Designing a nanobody against a Vibrio NIPSNAP domain-containing protein

The target was a NIPSNAP domain-containing protein from Vibrio, or possibly one domain of it.

Target sequence: MEVIMLYRIDPEKDLMFAREFLDKPLGSPSPGLSRVLNRMRYDPTGHQLFILTKVPFKEFVLVEMPPEREKPLVYMEEFQFSSIEEAEVELFKMRWKALTGKDLEAQLSE

Starting nanobody sequence: QVQLQESGGGLVQPGGSLRLSCAASGTPSVKDPMGWYRQAPGKERELVASINSRGRTNYAESVEGRFTISRDNVKNTLYLQMNSLKPEDTAMYYCRDIVFRSWGQGTQVTVSS

Modelled complex:
């Protein structure tokens, strides 16, 4: 059995990096945010959430790719956005909750 | 830890109704984007209905107008009201929390005369 050492996102200490991401989602991340983002991209189940461009520059939707190559993408039709930045923010928030158990919007309102 | 438990399935005649429940406990919350899926024998698992964190719903074309997804945030329970059931609705039904991508164990719905 192989043990994988994964960075554990700390929802209190890393909140500053979540703020950094939300301020400039497409910017160059600091080392701390890079560590958060690298952790968020790893999914041990093999499922991935990503943004699919439906209409260039106008419509972006979240989709789930199952680990089985032959299975179809699962479209999250409710999560359509008009900008890539908005879509990336939503994906970040979903990953934050999945990994920390915390609602990022609620944390930021404190 | 993610725990989802479906209930409410059973045998029903065509035209009948059933209400499925999915109790969420532990980390999952029915305030998350949630979905109902089904899998008939020999077929791929398919999305039936979904509801996002703000309550917007989406339905598969085959069930639109007949099925209604809803939730009770106090009971932390997701529902699927199924009306005007048809034999082709026969399947194992699963709930899913999309944030955690976790599945329930399923509840069988059988529509037969």
């Amino acid at each position: 059995m192989e043990v994988i050492m994964l960075y554990r996102i700390d929802p209190e200490k890393d909140l500053m990096f979540a703020r950094e991401f939300l301020d400039k989602p497409l910017g160059s991340p600091s080392p701390g945010l890079s560590r958060v983002l690298n952790r968020m991209r790893y999914d041990p189940t093999g499922h991935q959430l990503f943004i699919l461009t439906k209409v260039p520059f106008k419509e972006f939707v979240l989709v789930e790719m199952p680990p089985e190559r032959e299975k179809p993408l699962v479209y999250m039709e409710e999560f359509q956005f008009s900008s890539i930045e908005e879509a990336e923010v939503e994906l970040f928030k979903m990953r934050w909750k999945a990994l920390t158990g915390k609602d990022l919007e609620a944390q930021l309102s404190e | 830890q993610v725990q989802l438990q479906e209930s409410g399935g059973g045998l029903v005649q065509p035209g009948g109704s059933l209400r499925l429940s999915c109790a969420a406990s532990g980390t999952p919350s029915v305030k998350d984007p949630m979905g109902w899926y089904r899998q008939a024998p020999g077929k791929e698992r398919e999305l039936v209905a979904s509801i996002n964190s703000r309550g917007r719903t989406n339905y598969a074309e085959s069930v639109e107008g007949r099925f209604t997804i809803s939730r009770d945030n106090v009971k932390n329970t997701l529902y699927l009201q199924m009306n005007s059931l048809k034999p082709e609705d026969t399947a194992m039904y699963y709930c899913r929390d999309i944030v955690f991508r976790s599945w329930g164990q399923g509840t069988q719905v059988t529509v037969s005369s």

The site on the target combined helix residues (Glu90, Met94, Lys97, Ala98), strand residues (His47, Leu49, Leu62, Glu64, Phe79) and loop residues (Met76, Glu77, Glu78, Gly101). Numbering ran sequentially along each chain, without an antibody scheme.

All structures and changes in binding came from a computational model's assessment of predicted interfaces, not from measurement. Each design carried one nanobody mutation and was compared with the template, meaning the best design up to that point.

Design 1. Methionine in place of Pro33, in CDR1, performed about as well as the starting template in silico and was not kept. Neither nanobody could be placed reliably on the target, so their contacts could not be compared.

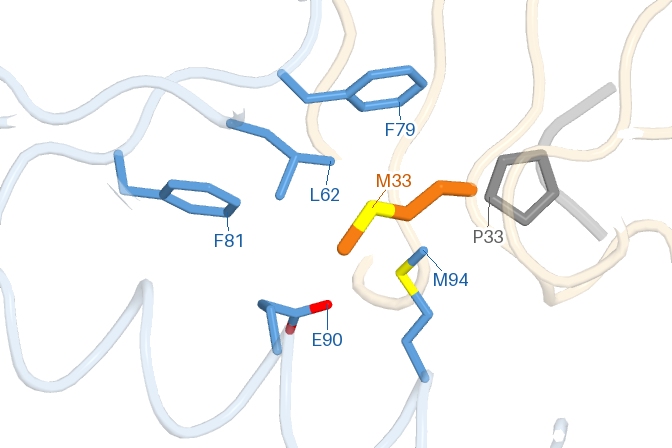
Methionine (new side chain, orange) in place of Pro33 (old side chain, gray), with target residues including Phe79, Glu90 and Met94 in blue. Here and below, any dashes link polar atoms that lie close in one sampled model; a bond that most other predictions lack is treated as absent in the text.

Design 2. With serine in place of Asn52, in CDR2, the nanobody underperformed in silico. The side chain became shorter and stayed polar, but the binding mode remained uncertain and offered no explanation.

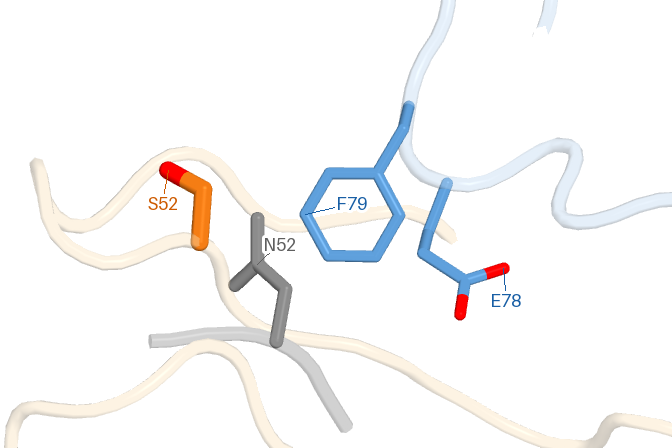
Serine in place of Asn52, with target Glu78 and Phe79.

Design 3. Tyrosine in place of Asn52 also underperformed the template in silico. No dependable contacts showed why a large aromatic side chain fared poorly here, and asparagine stayed.

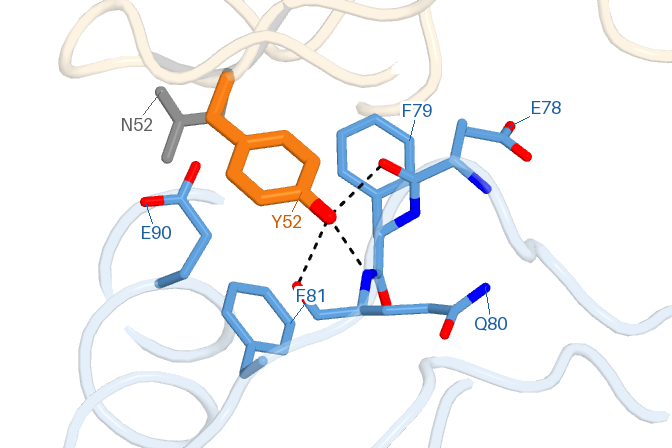
Tyrosine in place of Asn52, with the old binder laid onto the new pose near target Glu78, Phe79 and Phe81.

Design 4. Putting arginine in place of Pro33 gave a design that underperformed in silico. A rigid CDR1 residue became long, flexible and positively charged, but the modelled complex was too uncertain to show which property mattered.

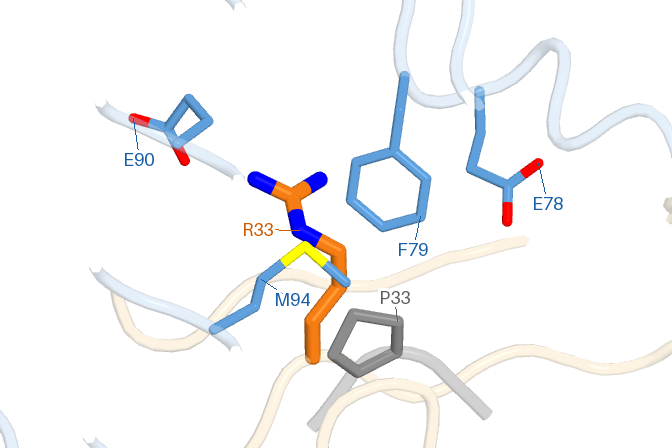
Arginine in place of Pro33, with target Glu78, Phe79, Glu90 and Met94.

Design 5. The template outperformed, in silico, a design with asparagine in place of Asp32. This CDR1 mutation removed a negative charge with little change in size. Neither version had a trustworthy placement from which to identify a lost partner.

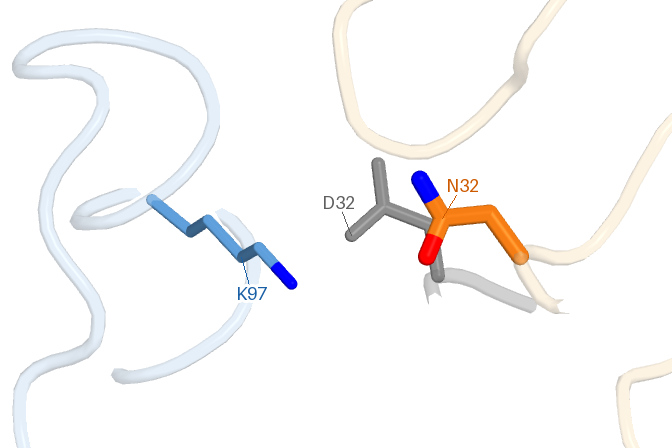
Asparagine in place of Asp32, with target Lys97.

Design 6. Asparagine in place of Arg56, in CDR2, roughly matched the template in silico. Removing this positive charge left the nanobody's position unresolved, and the mutation was not carried forward.

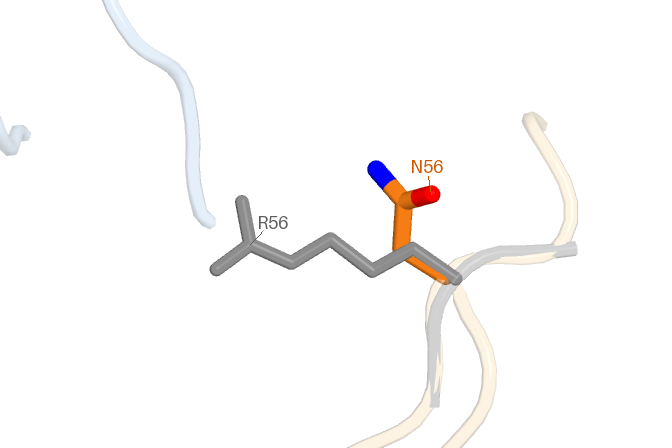
Asparagine in place of Arg56, with the old binder laid onto the new pose and no target residue close enough to draw.

Design 7. Glutamate in place of Phe100, in CDR3, underperformed in silico. An acid replaced a hydrophobic ring, but with both complexes uncertain, the result could not be traced to a contact.

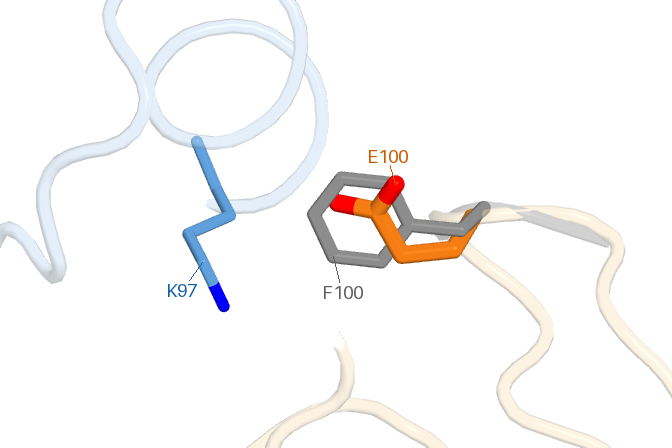
Glutamate in place of Phe100, with the old binder laid onto the new pose near target Lys97.

Design 8. Valine in place of Ile98, in CDR3, outperformed the starting nanobody in silico, and this design became the template. A credible binding mode now emerged, with Val98 resting against target Glu78 and Met94. Valine kept isoleucine's branching with one carbon fewer, which may have let the loop settle against the target.

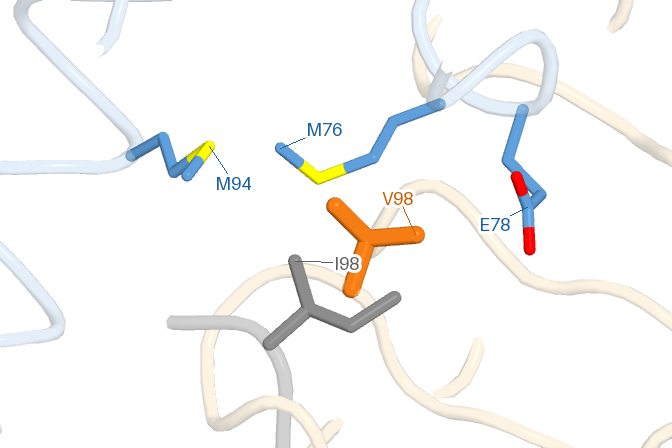
Valine in place of Ile98, with target Met76, Glu78 and Met94.

Design 9. With tyrosine in place of Arg54, in CDR2, the design greatly underperformed in silico. Arginine had lain against target Phe81 and formed a salt bridge with Glu90, despite the like charge of target Lys93 nearby. With tyrosine the nanobody had no reliable placement, suggesting that a neutral ring could not make up for the lost charge pair.

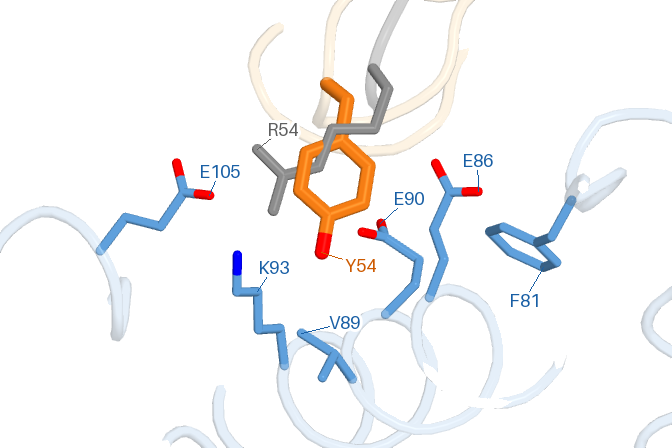
Tyrosine in place of Arg54, with target residues including Phe81, Glu90 and Lys93.

Design 10. Tyrosine in place of Phe100 underperformed the template in silico. Both rings leaned on target Lys97, so the contacts did not explain the cost of the added hydroxyl.

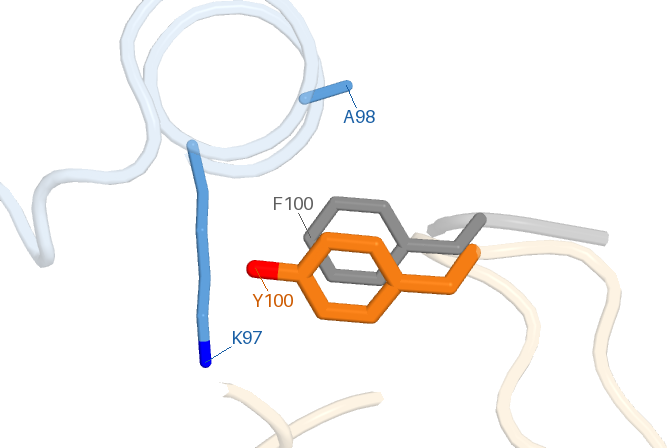
Tyrosine in place of Phe100, with target Lys97 and Ala98.

Design 11. Leucine in place of Val98 underperformed by a wide margin in silico. Valine's packing against target Glu78 and Met94 gave way to an uncertain complex. Since isoleucine had also done worse than valine, the space here probably suited the smaller hydrophobic side chain.

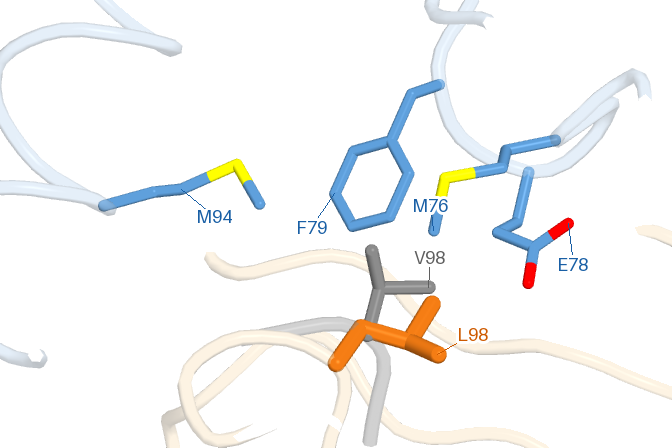
Leucine in place of Val98, with target Met76, Glu78, Phe79 and Met94.

Design 12. A design carrying threonine in place of Ser53, in CDR2, underperformed in silico. Serine had made a hydrogen bond to target Glu90, whereas the mutant could not be positioned with confidence. Threonine still offered a hydroxyl, so its extra methyl group may have crowded the contact or altered the loop.

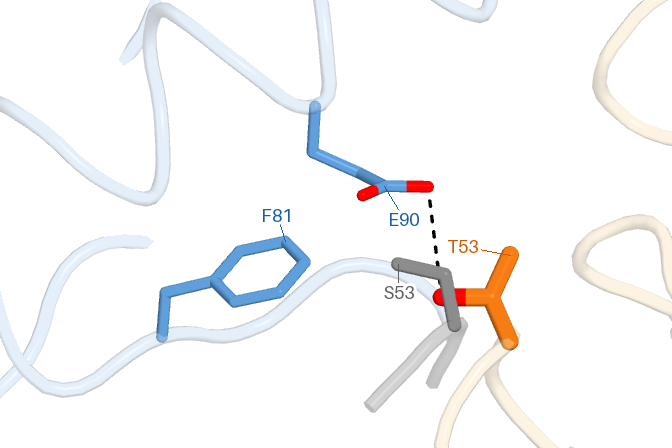
Threonine in place of Ser53, with target Phe81 and Glu90.

Design 13. Leucine in place of Arg101, in CDR3, greatly outperformed the template in silico and was carried forward. Arginine had formed salt bridges with target Asp43 and Glu64, while leucine packed against His47 and Glu64.

The nanobody also shifted. Its Pro33 moved from target Glu78 to Met94, its framework Leu47 met target Glu78, and its Ser50 met target Phe79. Meanwhile, its Asn52 lost a hydrogen bond to the backbone of target Gln80 and a contact with Phe81. The new packing across the interface apparently outweighed the lost polar interactions.

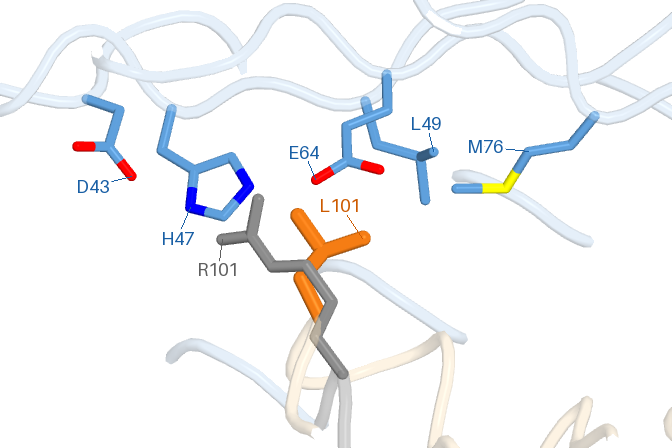
Leucine in place of Arg101, with target residues including Asp43, His47 and Glu64.

Design 14. Asparagine in place of Phe100 underperformed the new template severely in silico. The ring had covered target Lys97 and Ala98, and without it the binding mode became uncertain. Glutamate, tyrosine and asparagine had all fallen short here, consistent with a preference for a wholly nonpolar ring against alanine and the carbon chain of lysine.

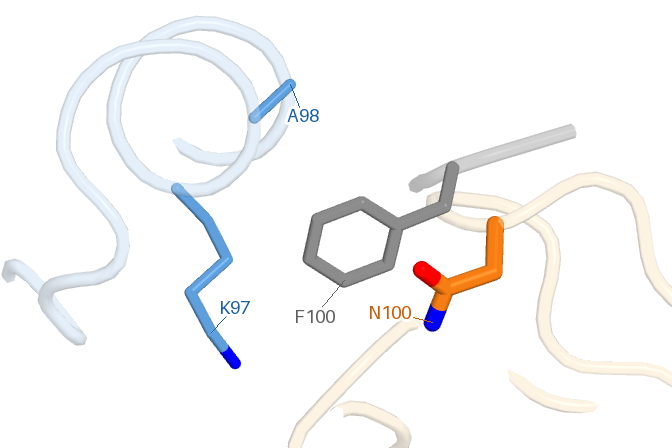
Asparagine in place of Phe100, with target Lys97 and Ala98.

Design 15. With glycine in place of Pro28, in CDR1, the design outperformed the template in silico and replaced it. Proline had only grazed target Lys97, and glycine made no consistent contact, so direct interactions did not explain the gain. A freer backbone may have helped neighbouring residues fit.

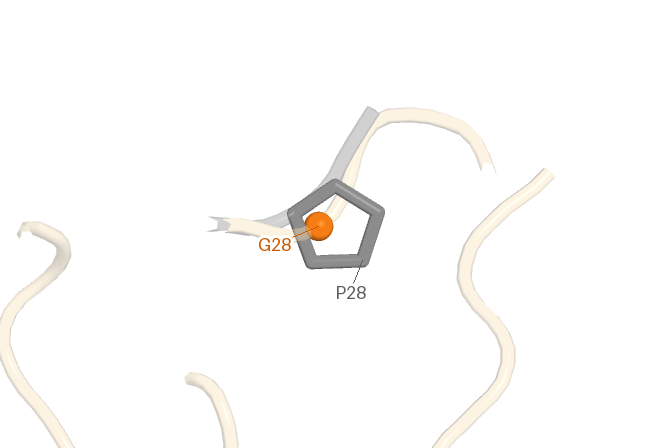
Glycine in place of Pro28, with no target residue close enough to draw.

Design 16. Restoring arginine in place of Leu101 made the design underperform heavily in silico. Leucine had nestled against target His47, Leu49 and Glu64. Arginine recovered its salt bridges with Asp43 and Glu64, but nanobody Pro33, Leu47 and Ser50 lost their respective contacts with target Met94, Glu78 and Phe79. This supported the inference that those charge pairs came at the expense of a better overall fit.

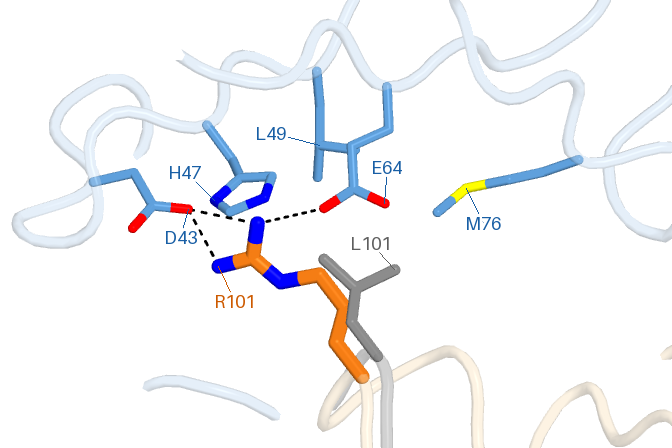
Arginine in place of Leu101, with target residues including Asp43, His47, Leu49 and Glu64.

Design 17. Lysine in place of Arg54 came out about level with the template in silico, and arginine was retained. The salt bridge moved from target Glu90 to Glu86. Taken with the tyrosine result, this suggested that a positive charge able to reach a nearby acid mattered more than the exact pairing.

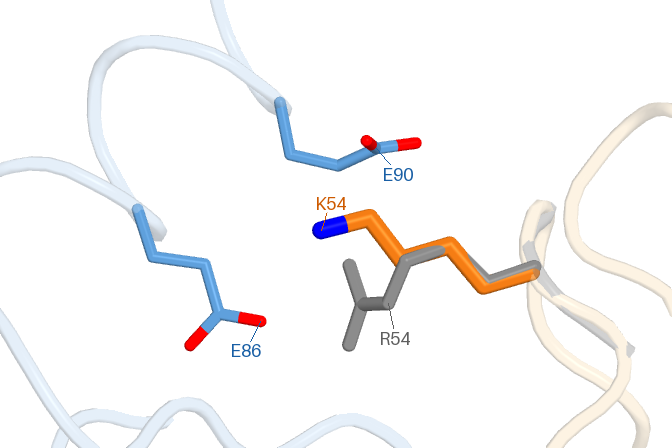
Lysine in place of Arg54, with target Glu86 and Glu90.

Design 18. Leucine in place of Val99, in CDR3, greatly underperformed in silico. Valine had sat against the target helix at Met94, Lys97 and Ala98, while the mutant had no dependable placement. The longer side chain was plausibly too bulky for so close an approach.

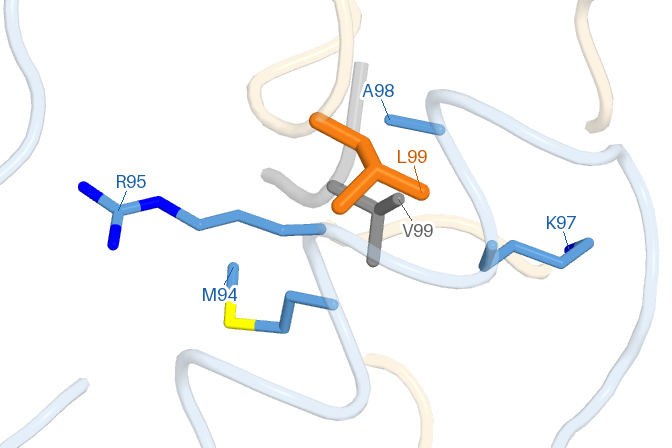
Leucine in place of Val99, with target Met94, Arg95, Lys97 and Ala98.

The best overall was design 15, which combined glycine in place of Pro28, valine in place of Ile98 and leucine in place of Arg101. It far outperformed the starting nanobody in silico, and its interface was predicted with confidence.

Final nanobody sequence: QVQLQESGGGLVQPGGSLRLSCAASGTGSVKDPMGWYRQAPGKERELVASINSRGRTNYAESVEGRFTISRDNVKNTLYLQMNSLKPEDTAMYYCRDVVFLSWGQGTQVTVSS

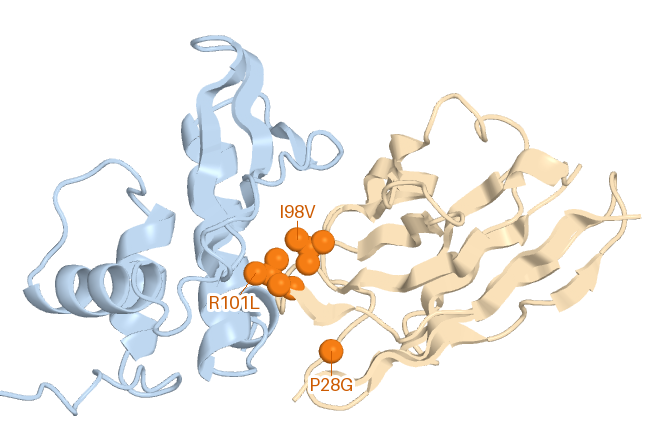
The whole final complex, with the target pale blue, the binder pale orange and the side chains that differ from the start as orange spheres.

For this target, the predictions favored a closely fitted hydrophobic stretch in CDR3. Valine suited position 98, against target Met76, Phe79 and Met94, and position 99, against target Met94, Lys97 and Ala98. Position 100 did best with phenylalanine over target Lys97 and Ala98, and position 101 with leucine against target His47, Leu49 and Glu64. Nanobody Pro33 and Asn52 added packing on target Phe79, and glycine was preferred to proline at position 28.

Polar contacts completed the modelled interface. Target Glu90 paired with nanobody Ser53 and Arg54, where a small hydroxyl-bearing side chain and a positive charge were respectively favored. Nanobody Asp32 and Arg96 formed salt bridges with target Lys97 and Glu64, and framework Tyr37 made a hydrogen bond to target Glu78, although Arg96 and Tyr37 were never varied.

The predictions argued against extra bulk at nanobody positions 53, 98 and 99, added polarity at 100, and loss of charge at 32 or 54. They also disfavored arginine at 101, even though it formed salt bridges with the target.